A binder for this site on an archaeal DUF1858 domain-containing protein has to cover a largely nonpolar surface, formed by short helices and an adjoining loop, that also offers backbone groups for hydrogen bonding. The chemical problem is to match both features from the framework of a 90-residue helical minibinder. All structures and all shifts in binding described here are computed predictions, not measurements.

Target sequence: MAQKKVRIDGSMLISEVVSLYPGTIPVFMEYGLHCIGCSIAASETVSEGARSHGMDDERLASFLSSLNLAAEAKGKKRG

Starting binder: GPSDLSEDEVREIVREVLAVLKNPIAKIAVEAYLDEPDFRKALRIMRRAIRTGDVDRAERDMERFLRENSGPDALLALFVFINLRAALRQ

Computed backbone of the complex, before any changes:
Amino acid sequence: MAQKKVRIDGSMLISEVVSLYPGTIPVFMEYGLHCIGCSIAASETVSEGARSHGMDDERLASFLSSLNLAAEAKGKKRG
Amino acid sequence: GPSDLSEDEVREIVREVLAVLKNPIAKIAVEAYLDEPDFRKALRIMRRAIRTGDVDRAERDMERFLRENSGPDALLALFVFINLRAALRQ
């Protein structure tokens, strides 16, 4: 009941986000973060990953919005 | 679809893939999506890469797979394959 709204923000770890919401992985891929967790820096936050890929404020806002939409699509995409 | 894999075969391939992967995020992706039909279509490609070491052939097969399958399940399969390739380093 209290999970009606998903609130992913930039301070969360990428590993935390994908562990809670594996459906967000394709969004990371779409925004160019193809090697999430594949490098040595496994403790990167969403904001840190976005900055390392050159996202400005508008792109970061779109990225976070897309992550939240993907996480809210709970369960399997097939329904 | 084109997946002829039995449930036992899916579990066997998933075990092989999980044993090779080093990236825990890629392992989570496999476990979360192993029931999805579009993800399952890529499993034979991954098995071939593991068993033969022919990464070039597997890359060509993944490229064809992505031309025929779009959407989040196919992108997740690509993510897993990228990590599998990195782990194989062949």

The starting design meets the target with helices 2 and 5 and the loop residue Asn23. It is the initial lead, and each step is made on and compared with the current lead.

Step 1 is R57K+L75K. Binder Arg57, in helix 4, has no lasting contact with the target, while Leu75, in helix 5, rests against target Pro26 and Glu30. The variant ranks worse and is set aside. Lys57 stays out of the interface, and Lys75 only grazes target Pro26, Met29 and Glu30. Lost nonpolar packing is the likely cost, and the nearby glutamate does not appear to compensate.

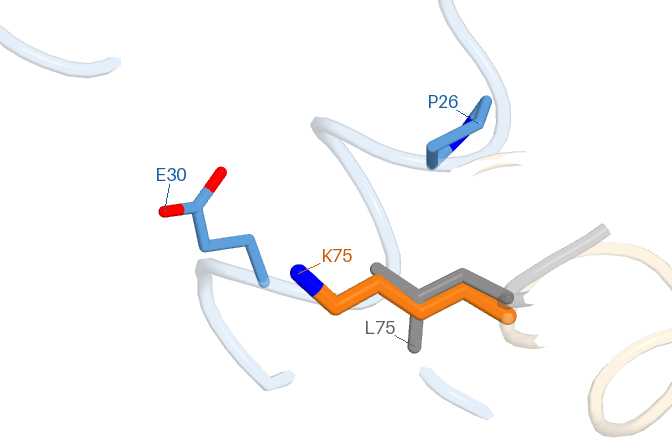
L75K beside target Pro26 and Glu30, with the old side chain in gray, the new one in orange and target residues in blue. Here and below, any dashes link polar atoms that lie close in one sampled model; a bond that most other predictions lack is treated as absent in the text.

Step 2, D35N+P72A, alters binder Asp35, a loop residue without steady target contacts, and Pro72, which lies against target Pro26 from helix 5. The ranking is essentially unchanged, so the lead stays. Ala72 still touches target Pro26, Asn35 engages nothing, and binder Tyr33 picks up target Lys74. A small nonpolar side chain seems sufficient at position 72.

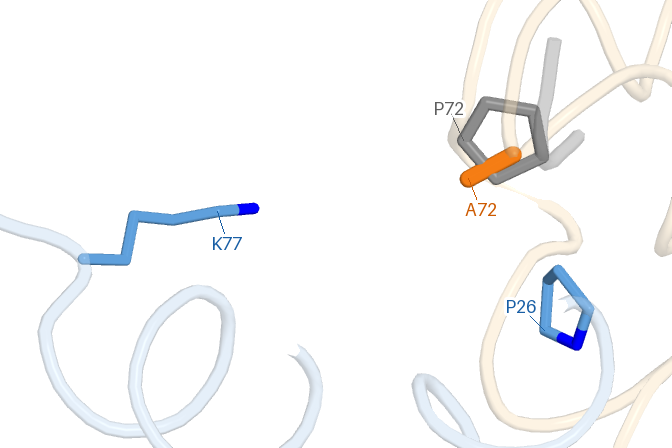
P72A with target Pro26 and Lys77.

Step 3 combines I28V+D35E. Binder Ile28, in helix 2, covers target Ser19 and Pro22, and Asp35 again has no partner. This pair ranks about level with the current lead and is not kept. Val28 retains target Pro22 but not Ser19, and binder Ile25 loses target Ile36. Valine preserves the branched, nonpolar character of isoleucine, which may explain the tolerance.

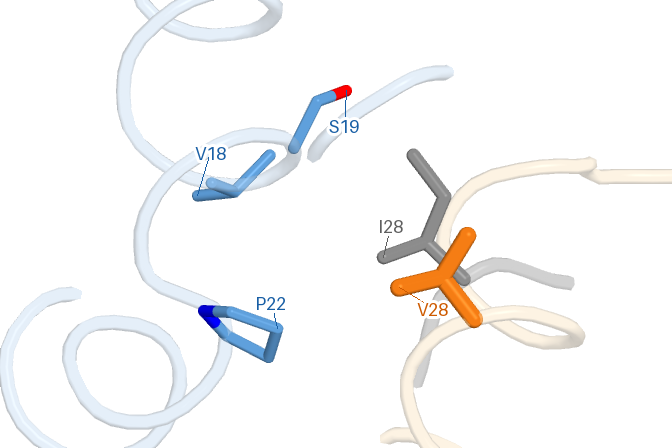
I28V with target Val18, Ser19 and Pro22.

In step 4, A29R+F79T, binder Ala29 in helix 2 starts out just brushing target Ile25, whereas Phe79 in helix 5 spans target Ile25, Met29 and Ile36. The result ranks far worse, and the binder cannot be placed reliably. Threonine probably leaves much of this hydrophobic patch uncovered, and arginine brings bulk and charge next to it. Either change could be responsible.

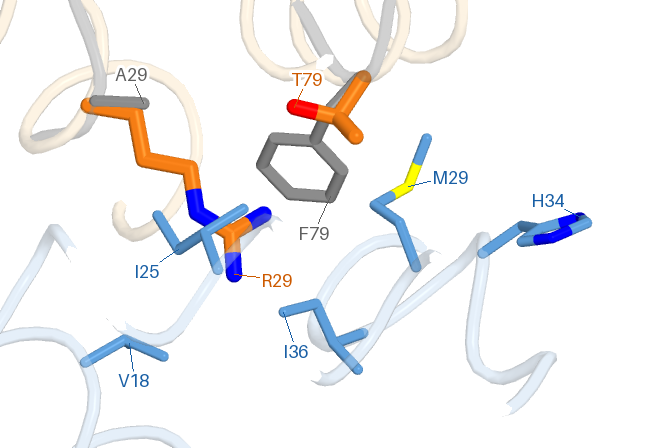
A29R+F79T laid onto the earlier pose, near target Val18, Ile25, Met29, His34 and Ile36.

Step 5, I28L+D35W, replaces the binder isoleucine over target Ser19 and Pro22 and the noncontacting loop aspartate. It ranks much lower, with no dependable model of the complex. Leucine branches farther from the backbone than isoleucine or valine and may fit poorly. However, tryptophan is far larger than the asparagine and glutamate tolerated at position 35 and could instead disturb the loop.

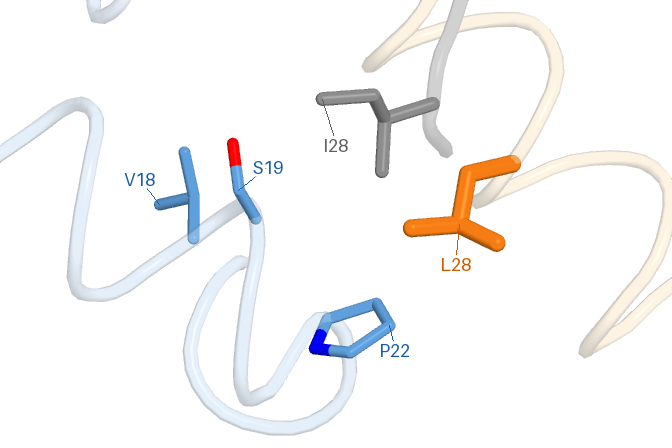
I28L with target Val18, Ser19 and Pro22.

Step 6 introduces K22R+I25M. Binder Lys22 is a loop residue with no persistent target contact, and binder Ile25, in helix 2, touches target Val18 and Ile36. The variant ranks better and becomes the current lead. Met25 keeps both partners and adds target Ser15 and Gly37, while Arg22 remains unengaged. The longer, flexible methionine plausibly fills more of the space between the target's helix and loop, although it is not tested alone.

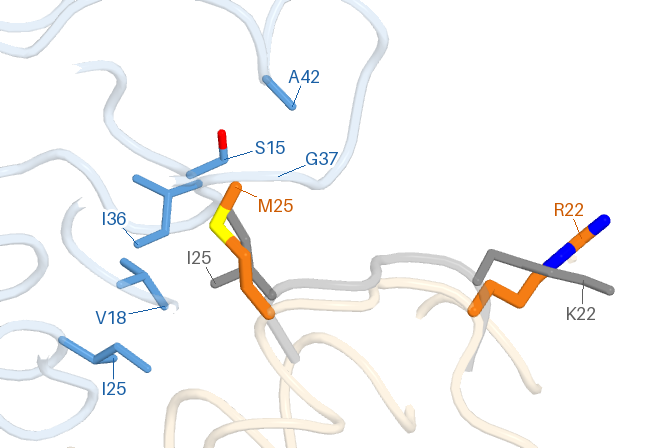
K22R+I25M with target Ser15, Val18, Ile25, Ile36, Gly37 and Ala42.

Step 7, L76Y+F79Y, changes two helix 5 residues of the binder: Leu76, which contacts target Ile25 and Pro26, and Phe79, which contacts target Ile25, Met29 and Ile36. The ranking falls far below the lead's, and the binding orientation becomes uncertain. A ring at position 76 may crowd the interface, and the added hydroxyl at 79 may be buried without a hydrogen-bond partner.

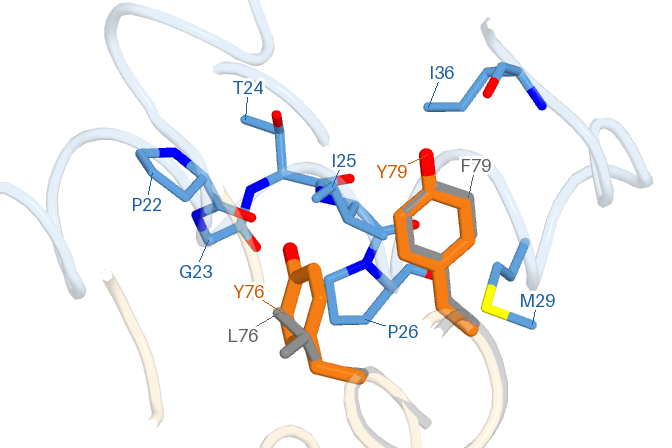
L76Y+F79Y laid onto the earlier pose, near target Pro22, Ile25, Pro26, Met29 and Ile36.

Step 8 is A32D+L76M. Binder Ala32, in helix 2, sits against target Pro22, and Leu76 against target Ile25 and Pro26. This variant ranks far lower and yields no trustworthy arrangement of the two chains. Aspartate would press a charge against a proline ring, shedding water for little return. Methionine keeps a long side chain at 76, but its effect cannot be separated.

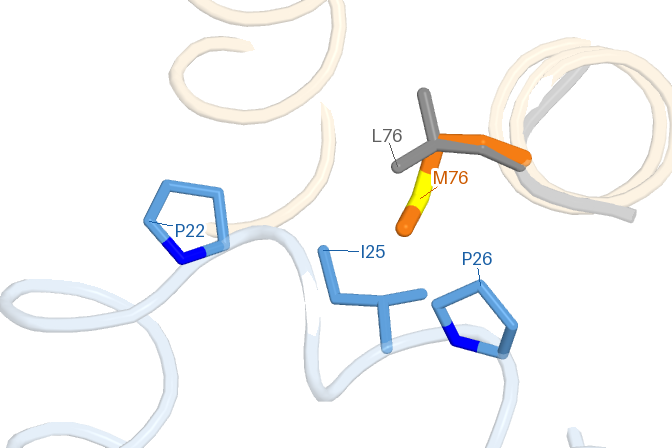
L76M laid onto the earlier pose, with target Pro22, Ile25 and Pro26.

Step 9, E63D+L76A, shortens binder Glu63, a helix 4 residue with no steady target contact, and Leu76, still resting on target Ile25 and Pro26. The pair ranks far better, and both changes join K22R+I25M in the current lead. Neither new residue holds a target contact, but other contacts shift. Binder Tyr33 trades packing against target Pro22 and Gly23 for a hydrogen bond to the Pro22 backbone and contact with Pro26. Binder Leu75 gains target Met29, while Met25 gives up target Gly37. Removing bulk at 76 may let the helices seat more favorably, consistent with the tyrosine and methionine variants, though a contribution from Asp63 is not excluded.

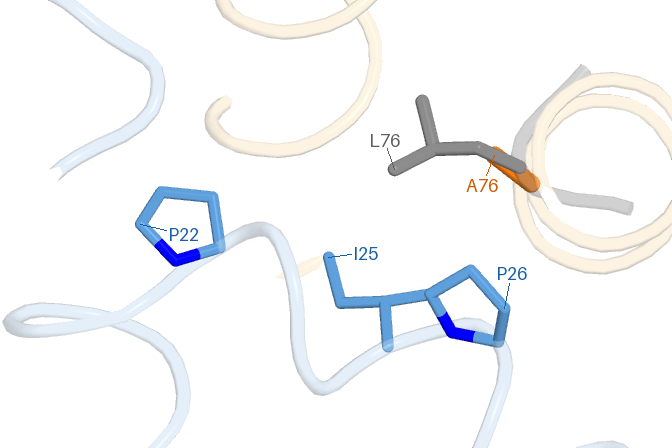
L76A with target Pro22, Ile25 and Pro26.

Step 10 applies I28V+N83S, at the binder isoleucine covering target Ser19 and Pro22 and at a helix 5 asparagine that skims target Cys38. The ranking hardly moves, and the lead is retained. Val28 keeps both contacts, and Ser83 touches target Gly37 and hydrogen-bonds to its backbone. Binder Ile82 also reaches Gly37, as Asn23 stops packing there. Target Lys74 gains a contact with binder Tyr33 and a salt bridge with Glu36. These additions bring no net predicted benefit, which the contacts alone do not explain.

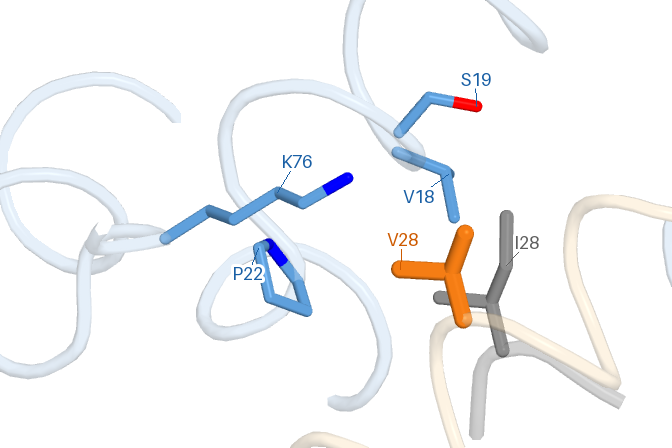
I28V with target Val18, Ser19, Pro22 and Lys76.

Step 11 is N23T+F79H. Binder Asn23 hydrogen-bonds to the backbone of target Ile36 and Gly37, and Phe79 covers target Ile25, Met29 and Ile36. The design ranks far worse, without a well-defined docking position. Threonine may be too short to reproduce the amide's bonds, and histidine offers a smaller, more polar ring to a hydrophobic patch.

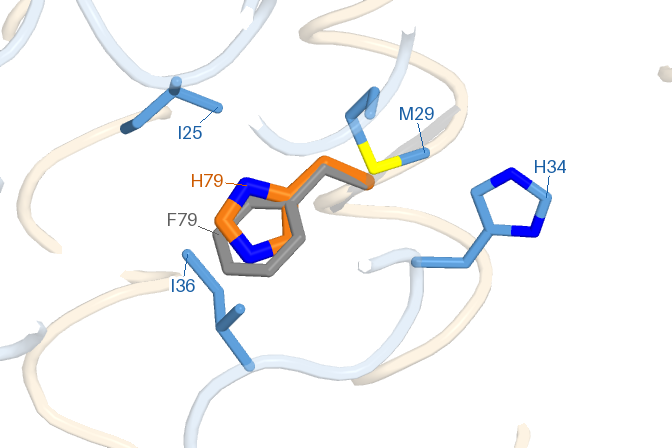
F79H laid onto the earlier pose, with target Ile25, Met29, His34 and Ile36.

Step 12, E31A+A32P, alters adjacent helix 2 residues of the binder. Glu31 has no regular target partner, and Ala32 touches target Pro22. A much lower ranking follows, and the modelled complex is unreliable. Proline lacks the backbone amide hydrogen that a helix needs, so distortion of helix 2 is a reasonable, unproven explanation.

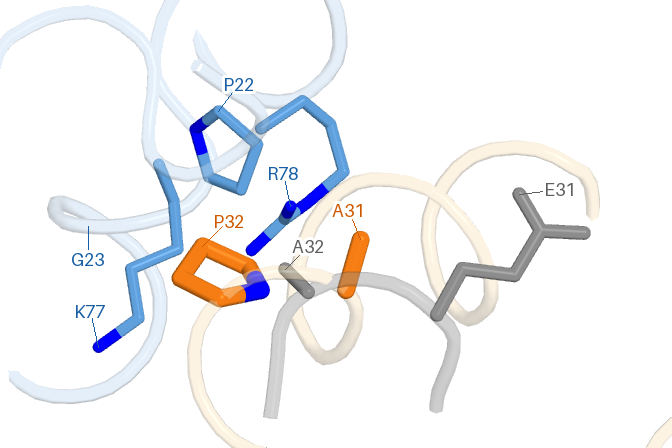
E31A+A32P laid onto the earlier pose, near target Pro22, Gly23, Lys77 and Arg78.

Step 13, L78F+F79L, swaps two helix 5 side chains of the binder. Leu78 contacts target Met29, which Phe79 shares along with target Ile25 and Ile36. The swap ranks far worse. Both positions nevertheless keep their partners, and binder Met25 and Ile28 add target Gly37 and Val18, respectively. The contacts do not account for the drop; leucine may simply fill the patch less closely than a flat ring.

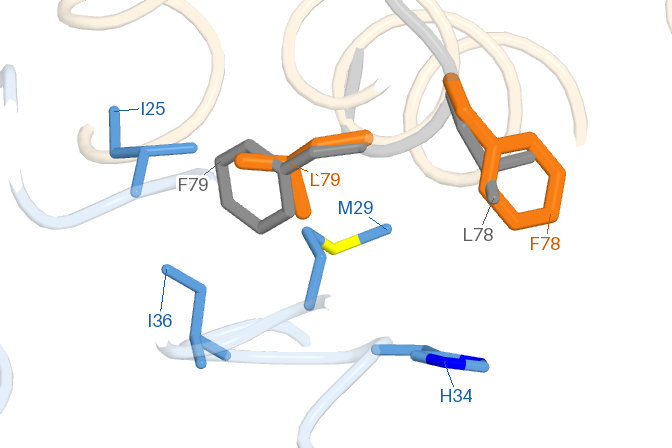
L78F+F79L with target Ile25, Met29, His34 and Ile36.

In step 14, I28N+E36Q, the original binder residues are the isoleucine on target Ser19 and Pro22 and a loop glutamate in marginal contact with target Lys77. The variant ranks far lower, and its placement is unresolved. Asparagine puts a polar amide where isoleucine and valine supply nonpolar surface, a likely penalty. Losing the negative charge near the target's lysines may also matter.

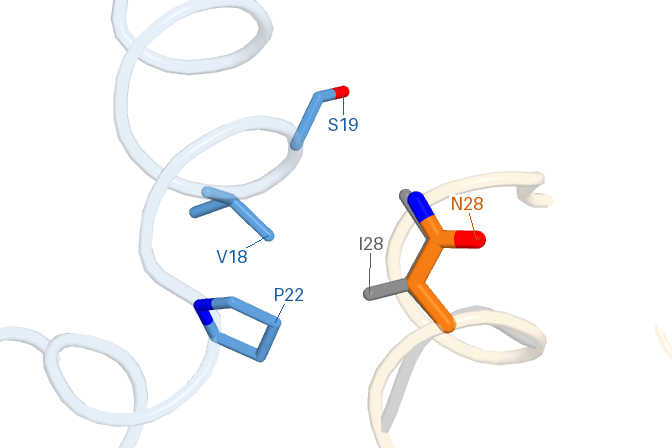
I28N laid onto the earlier pose, with target Val18, Ser19 and Pro22.

Step 15 pairs N23H+A29S. Binder Asn23 bonds to the backbone of target Ile36 and Gly37, while Ala29 lightly touches target Ile25. The outcome is a far worse ranking, with no credible binding geometry. Histidine, like threonine, may miss the backbone groups that asparagine reaches, and serine adds polarity beside a hydrophobic residue.

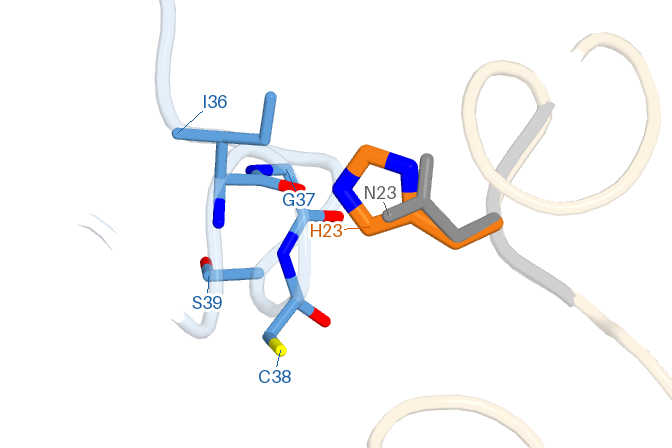
N23H laid onto the earlier pose, with target Ile36, Gly37, Cys38 and Ser39.

Step 16, D73F+L75F, acts on binder helix 5, where Asp73 makes no sustained target contact and Leu75 lies on target Pro26 and Met29. It ranks much worse, and the prediction does not settle on a complex. A rigid ring may not fit the space that leucine occupies, or removing Asp73 may destabilize the beginning of the helix.

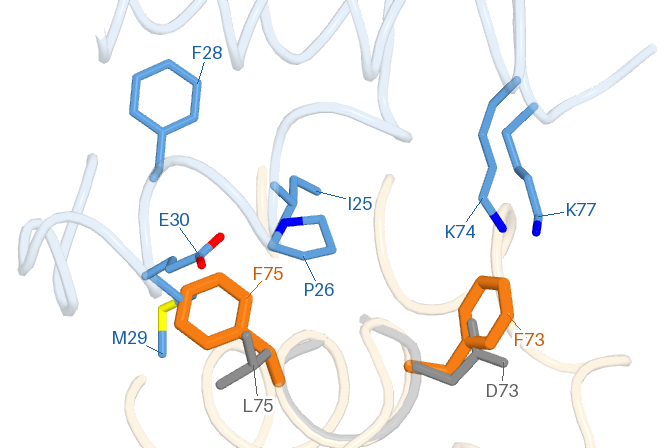
D73F+L75F laid onto the earlier pose, near target Ile25, Pro26, Phe28, Met29 and Glu30.

Step 17 is Y33R+F79M. Binder Tyr33, in helix 2, bonds to the backbone of target Pro22 and touches Pro26, and Phe79 spans target Ile25, Met29 and Ile36. The variant ranks far lower and cannot be positioned with confidence. Two aromatic rings give way to flexible chains, one of them charged, which probably cover these nonpolar surfaces less well.

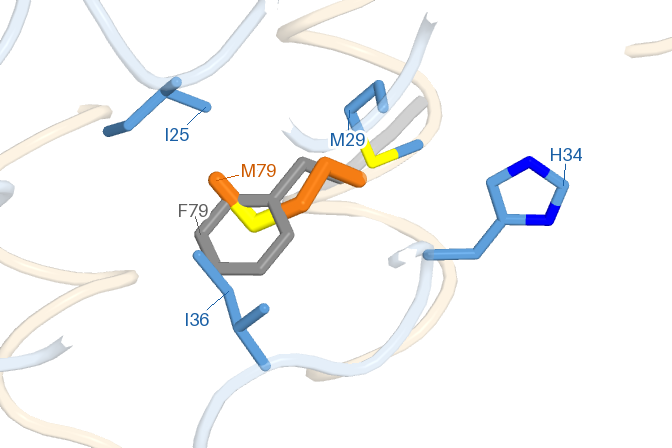
F79M laid onto the earlier pose, with target Ile25, Met29, His34 and Ile36.

The best design overall is that of step 9, carrying K22R+I25M+E63D+L76A. It ranks far better than the start, and its interface is predicted with confidence.

Final binder: GPSDLSEDEVREIVREVLAVLRNPMAKIAVEAYLDEPDFRKALRIMRRAIRTGDVDRAERDMDRFLRENSGPDALAALFVFINLRAALRQ

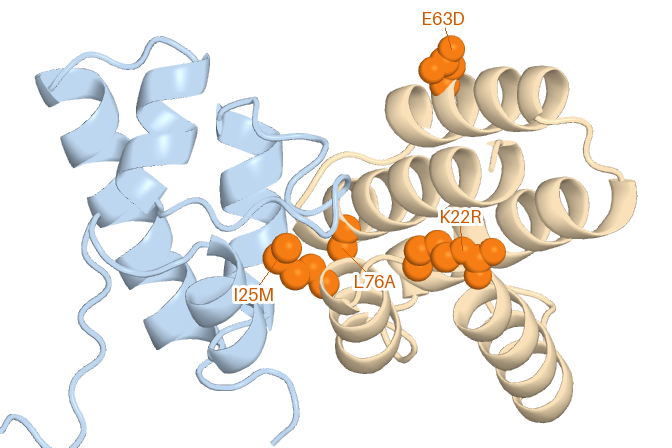
The whole final complex, with the target in pale blue, the binder in pale orange and side chains that differ from the start as orange spheres.

The predictions favor close nonpolar packing supported by hydrogen bonds to the target's backbone. On binder helix 5, they favor phenylalanine at 79 over target Ile25, Met29 and Ile36, leucines at 75 and 78 against Met29, and alanine at 76. Proline or alanine serves at 72, and Ile82 meets target His34. On helix 2, they favor methionine at 25 against target Ile14, Ser15, Val18 and Ile36, isoleucine or valine at 28, and alanines at 29 and 32. Binder Asn23 supplies the bonds to target Ile36 and Gly37, and Tyr33 the bond to Pro22.

The predictions disfavor replacing binder Phe79 or Asn23, keeping bulk at 76, placing charge or polarity at 28, 29, 32 or 75, and putting proline within helix 2. Because every step pairs two changes, each of these assignments remains an inference.